The starting design is an 86-residue helical minibinder that lays its second and third helices against its target, a metal-dependent transcriptional regulator from a Nitrososphaeria archaeon. All structures and outcomes here are predicted rather than measured, and real binding may differ.

Target sequence: MPNFTESKYLMMLMRNLEDGVPIKTSLISRKIGVKPPSVAEMMDRLEAHGLVRRIKWRETKLTSKGTKIAKRLLHNHRILEIYFVTFLNIDKDLACREASKIDLYVGQEIINSMCRALNHPCKCPHGKEVYHESCV

Starting design: MPLLEEMLREIEEEKEKAIREVVRKHEKKGRSAVEKLVERVENAFEVLAEMIKSIDERGMSPEELRRIKEFLLKHLIKPVEKLASQ

Co-folded model of the target and the binder:
């Protein structure tokens, strides 16, 4: 399983894929707030684990394994967002920020229970897909 | 005494307070409507307790766990205040 930092990178890479945004070191560096050498080191680590691969011109892509994990991580995050908005009446932007603090710590069994209570929602409050491959 | 047990006790106390407030502020809306509001509060607090247990099991530091509990409890009051003001 990816650690906390690796998981945040995978989620960001998947969000870029969803938006059709190329995954380049400079963009990652700006979005995460770390320097390019740190991004390069992390990409090397993710590649060593088979989660990403390098392609031309410093572009990096998720592998099939990396995509599967990233979709699970985003499912868990987006279920928390929907739960906070639906049951706690939290503003959707605040829900996103607070879900980001705990999404990697909430157990999968609890996330799956929330998903069932929400009737397996198709979209999060910001209109992004909820991936249900890890559900059930 | 384990910090988790204390947090869960505090969550239960806050739930009971929230239920009493919902009942008091909405008694005019009819029994069925009040019961639905109470169930909504109960479900939210149950999920909070289960999330705190799950996060504790996965090894988040006690200080961070307490901060998350306080945040979630603070925002559980919003549904009560909204229900109470209607």
């Amino acid at each position: 399983m990816p650690n906390f930092t690796e998981s945040k990178y995978l989620m960001m890479l998947m969000r870029n894929l969803e938006d059709g945004v190329p995954i380049k070191t400079s963009l990652i560096s700006r979005k995460i707030g770390v320097k390019p050498p740190s991004v390069a080191e992390m990409m090397d680590r993710l590649e060593a684990h088979g989660l990403v691969r390098r392609i031309k011109w410093r572009e990096t892509k998720l592998t099939s394994k990396g995509t599967k994990i990233a979709k699970r991580l985003l499912h868990n995050h987006r279920i928390l967002e929907i739960y906070f908005v639906t049951f706690l009446n939290i503003d959707k932007d605040l829900a996103c920020r607070e879900a980001s603090k705990i999404d990697l710590y909430v157990g999968q069994e609890i996330i799956n229970s929330m998903c069932r209570a929400l009737n397996h929602p198709c979209k999060c409050p910001h209109g992004k897909e909820v991936y249900h491959e890890s559900c059930v | 005494m384990p910090l988790l047990e204390e947090m869960l006790r505090e969550i239960e106390e806050e739930k009971e307070k929230a239920i009493r407030e919902v009942v008091r502020k909405h008694e005019k809306k009819g029994r069925s409507a009040v019961e639905k509001l109470v169930e909504r509060v109960e479900n939210a607090f149950e999920v909070l307790a289960e999330m705190i247990k799950s996060i504790d099991e996965r090894g988040m530091s006690p200080e961070e766990l307490r901060r998350i509990k306080e945040f979630l409890l603070k925002h559980l009051i919003k549904p009560v205040e909204k229900l109470a003001s209607q």

Along binder helix 2, V47 rests on target Y83 and M114, M51 on M114, and I55 on I102, Y105 and V106. Binder S54 and R58 hydrogen-bond to the target backbone, while R58 and the loop residue M60 lie against target Y105. From helix 3, I68 meets target I102, F71 meets I90 and E98, L72 meets F84, and H75 meets I90. Binder L76 and P79 both touch target L88.

Each round makes substitutions in the binder and compares the result with the baseline, the best design so far.

## Round 1: H75R

H75R replaces the helix 3 histidine that lies against target I90. The substitution is computed to be unfavorable, and the variant has no reliable placement on the target. A long, charged side chain may be a poor substitute for a ring beside this nonpolar residue.

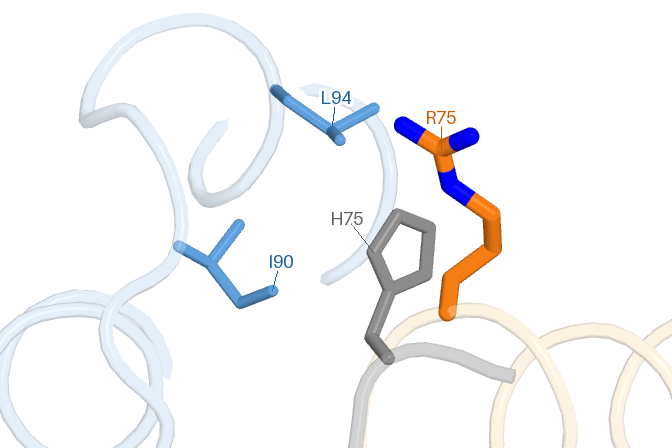
H75R near target I90 and L94, with the old side chain in gray, the new one in orange and target residues in blue. Only one of the repeated predictions is pictured each time, with dashes for its possible hydrogen bonds; the text goes by what most predictions agree on, which may be fewer bonds.

## Round 2: H75A

H75A reduces the same histidine, the partner of target I90, to a methyl group. The variant comes out behind in the prediction, and its position is uncertain. Since a small neutral residue also loses, the histidine ring itself probably contributes.

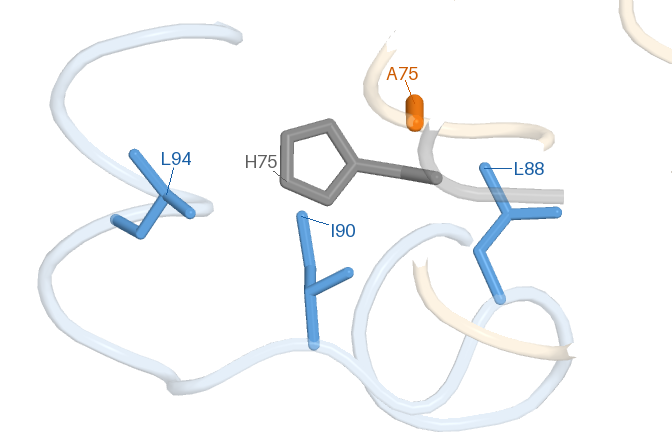
H75A with target L88, I90 and L94.

## Round 3: S54L, K78L, K82Q

S54L replaces a serine hydrogen-bonded to the backbone of target G107. K78L changes a lysine with no persistent contact, and K82Q one that grazes target N89. The result is a predicted loss, with no dependable binding geometry. Leucine cannot supply the serine's hydroxyl bond, a plausible cause that cannot be separated from the lysine changes.

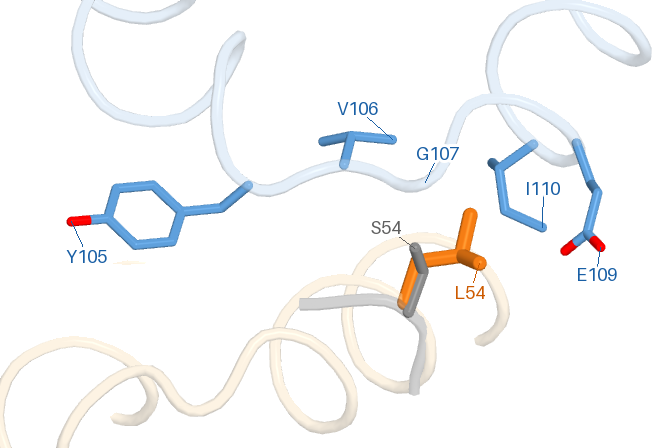
S54L, overlaid on the earlier design's pose, with target Y105, V106, G107, E109 and I110.

## Round 4: R40H, A44I, E50L

R40H, A44I and E50L all fall in helix 2, where R40 has no regular partner, A44 brushes target Y83 and F87, and E50 lightly touches target I110. The set is computed to be unfavorable, so the starting design remains the baseline. The variant cannot be placed reliably, and the faint original contacts do not explain why.

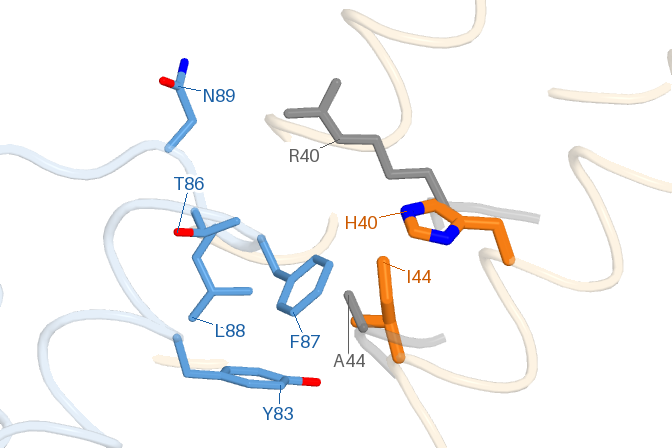
A44I and R40H with target Y83, T86, F87, L88 and N89.

## Round 5: A44H, V47M, R58K

A44H enlarges the alanine bordering target Y83 and F87, and V47M lengthens the valine on target Y83 and M114. R58K replaces an arginine that leans on target Y105 and hydrogen-bonds to the backbone of L104 and Y105. Together they give a large predicted gain and become the baseline.

Binder H44 hydrogen-bonds to target Y83 and sits against both Y83 and F87, while M47 keeps the valine's partners and adds target S113. Binder K58 retains the Y105 contact without the backbone bonds, and K82 gains a bond to the backbone of target T86. Fuller coverage around target Y83 probably outweighs the lost bonds, though no single substitution can be credited.

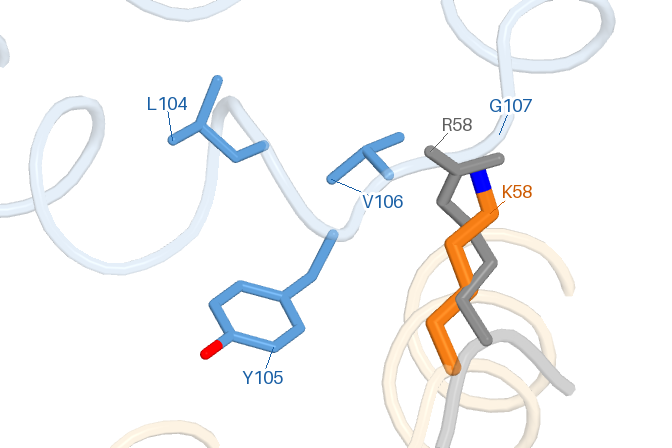
R58K with target L104, Y105, V106 and G107.

## Round 6: I55Q

I55Q puts an amide in place of the isoleucine nestled among target I102, Y105 and V106. It comes out far behind in the prediction, with no well-defined complex. This hydrophobic patch likely offers glutamine little in return for shedding its water.

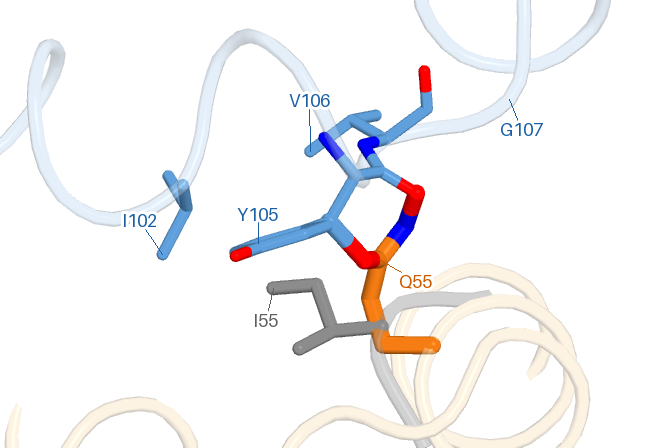
I55Q with target I102, Y105, V106 and G107.

## Round 7: F71V

F71V shrinks a helix 3 residue that, in the current baseline, touches target F84, L88, I90, L94 and E98. The predicted loss is large, and the binder's placement becomes unclear. Valine is probably too short to span the surface covered by the phenyl ring.

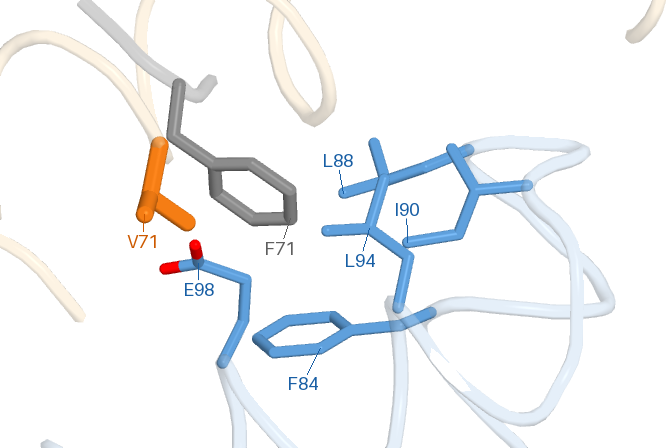
F71V, overlaid on the earlier design's pose, with target F84, L88, I90, L94 and E98.

## Round 8: R67L, I68F, F71N

R67L changes an arginine that skims target K101, I68F enlarges the residue on target I102, and F71N removes the ring beside target I90 and its neighbors. The combination is computed to be strongly unfavorable, and no trustworthy contacts emerge. A small polar residue at binder position 71 could account for this, although crowding at 68 or the lost charge at 67 may contribute.

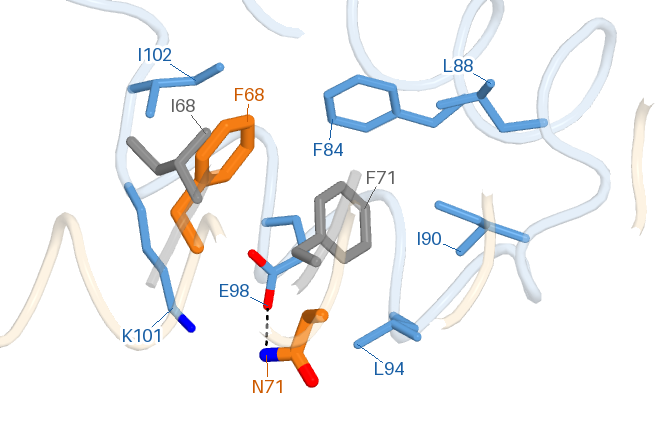
F71N and I68F with target F84, L88, I90, L94, E98, K101 and I102.

## Round 9: F71R

F71R introduces a positive charge where phenylalanine meets target E98 and the nonpolar F84, L88, I90 and L94. The variant falls far behind in the prediction and has no settled position. Arginine could in principle pair with the glutamate, but the site's hydrophobic character appears to matter more.

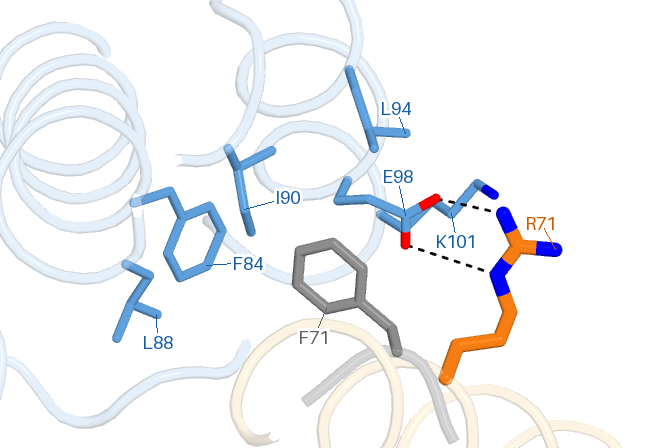
F71R with target F84, L88, I90, L94, E98 and K101.

## Round 10: F71Y, L72Y, K78L

F71Y adds a hydroxyl to the ring in that same target patch. L72Y enlarges a leucine now in marginal contact with target L88, and K78L replaces a lysine now resting on target N89. The outcome is a large predicted loss, with the complex left undefined. The tyrosines may be too bulky or polar here, but neither is tested alone.

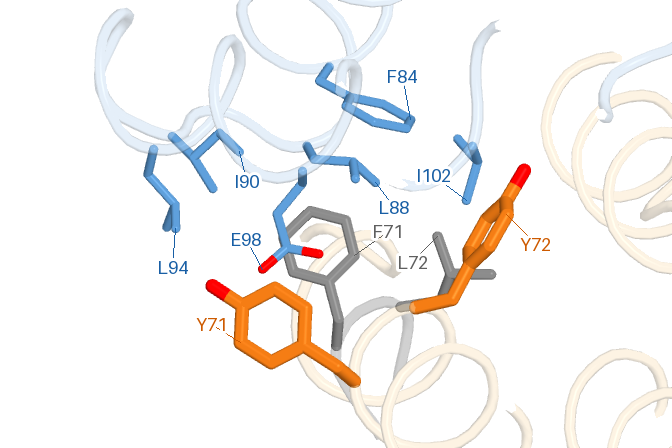
F71Y and L72Y, overlaid on the earlier design's pose, with target F84, L88, I90, L94, E98 and I102.

## Round 11: H44I, S54F, F71N

H44I replaces the histidine on target Y83 and F87, S54F the serine bonded to the backbone of target Y105 and G107, and F71N the ring beside target I90. This set is computed to be highly unfavorable and yields no credible arrangement. It removes hydrogen-bonding groups and an aromatic contact at once, so the damage may be shared.

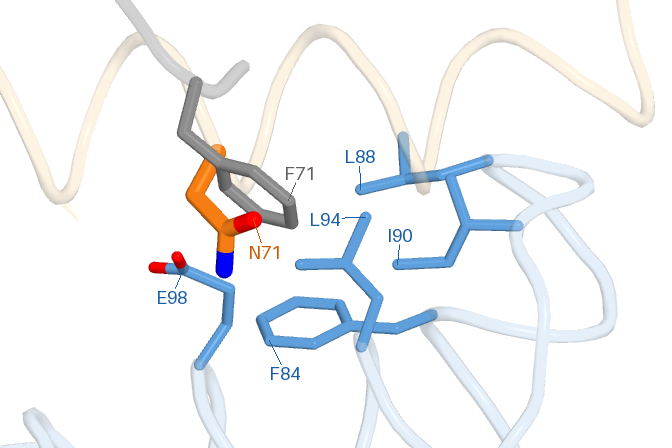
F71N, overlaid on the earlier design's pose, with target F84, L88, I90, L94 and E98.

## Round 12: L48N

L48N alters a helix 2 leucine that only brushes target Y83. It comes out behind in the prediction. The new asparagine hydrogen-bonds to Y83 and binder S54 gains contact with target I110, but binder H44 loses its bond to Y83 and its packing against Y83 and F87. The asparagine seems to compete with the histidine, so its new bond costs more than it brings.

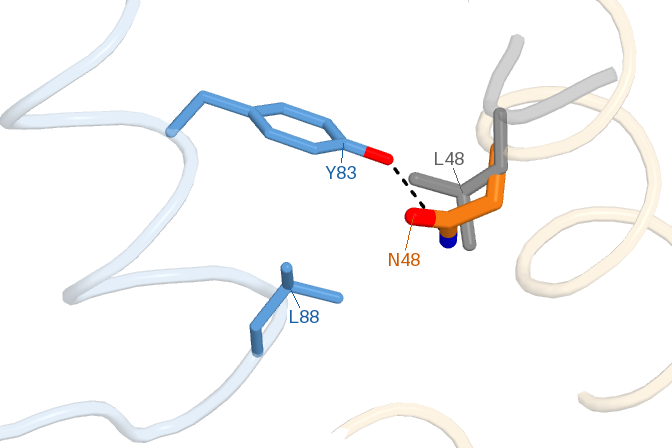
L48N with target Y83 and L88.

## Round 13: M47Y, M60W, L72I

M47Y replaces the methionine on target Y83, S113 and M114, and M60W the one on target I102 and Y105. L72I reshapes the leucine that grazes target L88. A large predicted loss follows, without a reliable model of the interface. Large rigid rings may fit poorly where flexible methionines adapt, though an effect of L72I cannot be excluded.

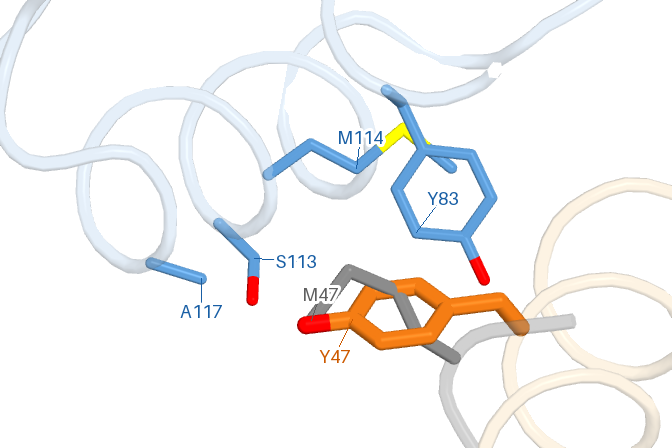
M47Y with target Y83, S113, M114 and A117.

## Round 14: I68V, H75A, L83M

I68V shortens the residue on target I102, H75A removes the ring against target L88 and I90, and L83M changes a helix 4 leucine on target F87. The variant comes out far behind in the prediction, its orientation uncertain. This agrees with the earlier result for H75A alone, but the other substitutions may add to the cost.

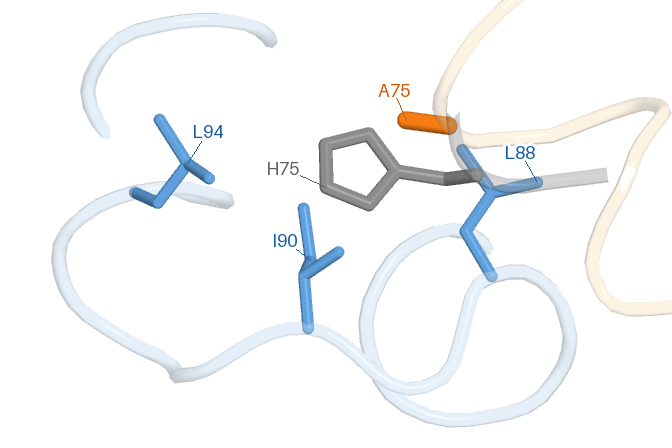
H75A, overlaid on the earlier design's pose, with target L88, I90 and L94.

## Round 15: K58S

K58S shortens the lysine lying against target Y105. It is computed to be unfavorable. The serine makes no lasting contact, binder S54 and K82 lose their bonds to the backbone of target Y105 and T86, respectively, and binder F71 leaves target L94. K82 does pick up a contact with target N89. A long side chain on Y105 may help steady the wider interface.

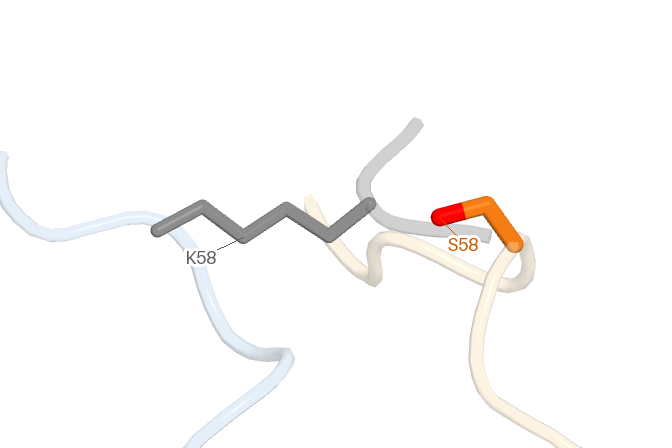
K58S, with the old binder overlaid on the new pose and no target residue close enough to draw.

## Round 16: E6R

E6R reverses the charge of a helix 1 residue that has no consistent contact with the target. It gives a large predicted gain and joins the baseline. The arginine also has no steady target partner. Elsewhere, binder L72 gains contact with target F84 and L76 with target L88, while binder M51, M60 and F71 lose target V106, I102 and F84, respectively. These shifts do not clearly explain the gain, which might reflect overall charge or interactions within the binder.

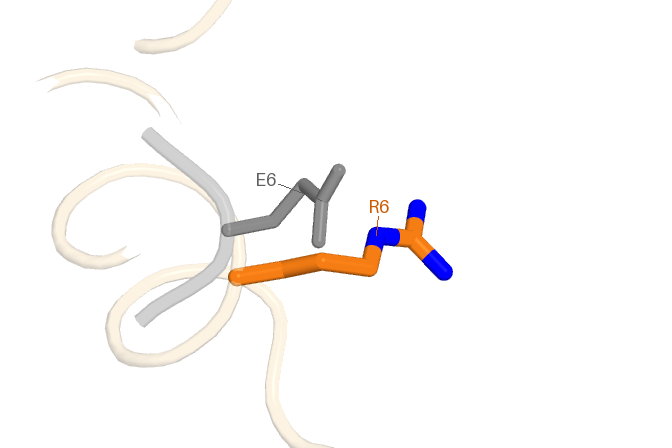
E6R, with no target residue near enough to be shown.

## Round 17: E21L, M51I, H75A

E21L changes a helix 1 glutamate with no regular target partner, M51I replaces the methionine on target M114, and H75A removes the histidine on target I90. The result is a large predicted loss with no dependable placement, and the baseline stands. H75A is again a likely contributor, while the effects of the other two are unresolved.

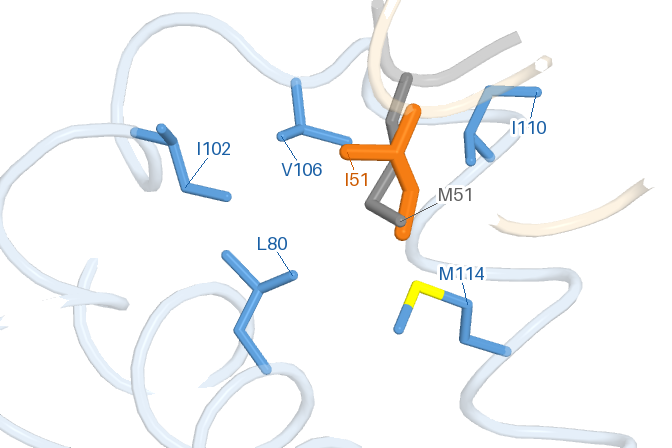
M51I with target L80, I102, V106, I110 and M114.

## The resulting design

The best design is that of round 16. It carries E6R, A44H, V47M and R58K, and comes out far ahead of the start in the prediction, with a confidently modelled interface.

Final design: MPLLERMLREIEEEKEKAIREVVRKHEKKGRSAVEKLVERVENHFEMLAEMIKSIDEKGMSPEELRRIKEFLLKHLIKPVEKLASQ

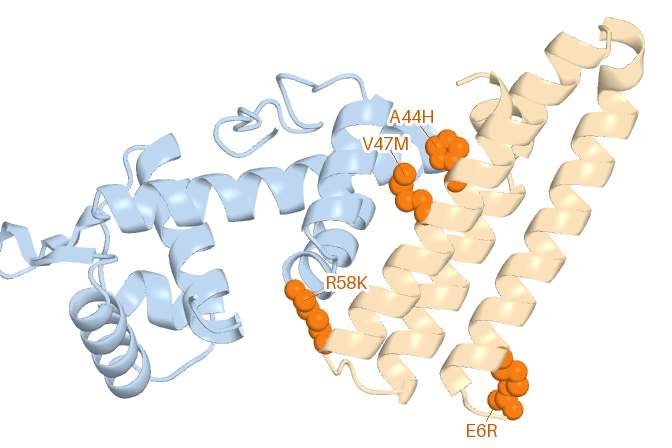
The whole final complex, with the target in pale blue, the binder in pale orange and side chains that differ from the start as orange spheres.

The predictions favor close hydrophobic packing supported by well-placed hydrogen bonds. The clearest preferences, from single substitutions, are for a nonpolar binder I55 against target I102, Y105 and V106, an aromatic F71 against target I90, L94 and E98, and the ring of H75 on target I90. Binder position 58 does better with a long side chain, such as lysine, that reaches target Y105.

With less direct support, the predictions favor binder H44 as a hydrogen-bonding ring at target Y83 and F87, flexible methionines at 47 and 51 on target M114, and a small S54 that bonds to the backbone of target Y105 and G107. Binder I68, L72, L76 and L83 extend the nonpolar face over target I102, F84, L88 and F87, respectively. Outside the interface, arginine is preferred to glutamate at binder position 6.

The changes to avoid, on these predictions, are a polar residue at binder position 55, small or positively charged replacements at 71 and 75, a short side chain at 58, and a residue at 48 that competes with H44 for target Y83. Bulky replacements at binder positions 54, 60, 68 and 72, and tyrosine at 47, also warrant caution, although they appear only in combinations.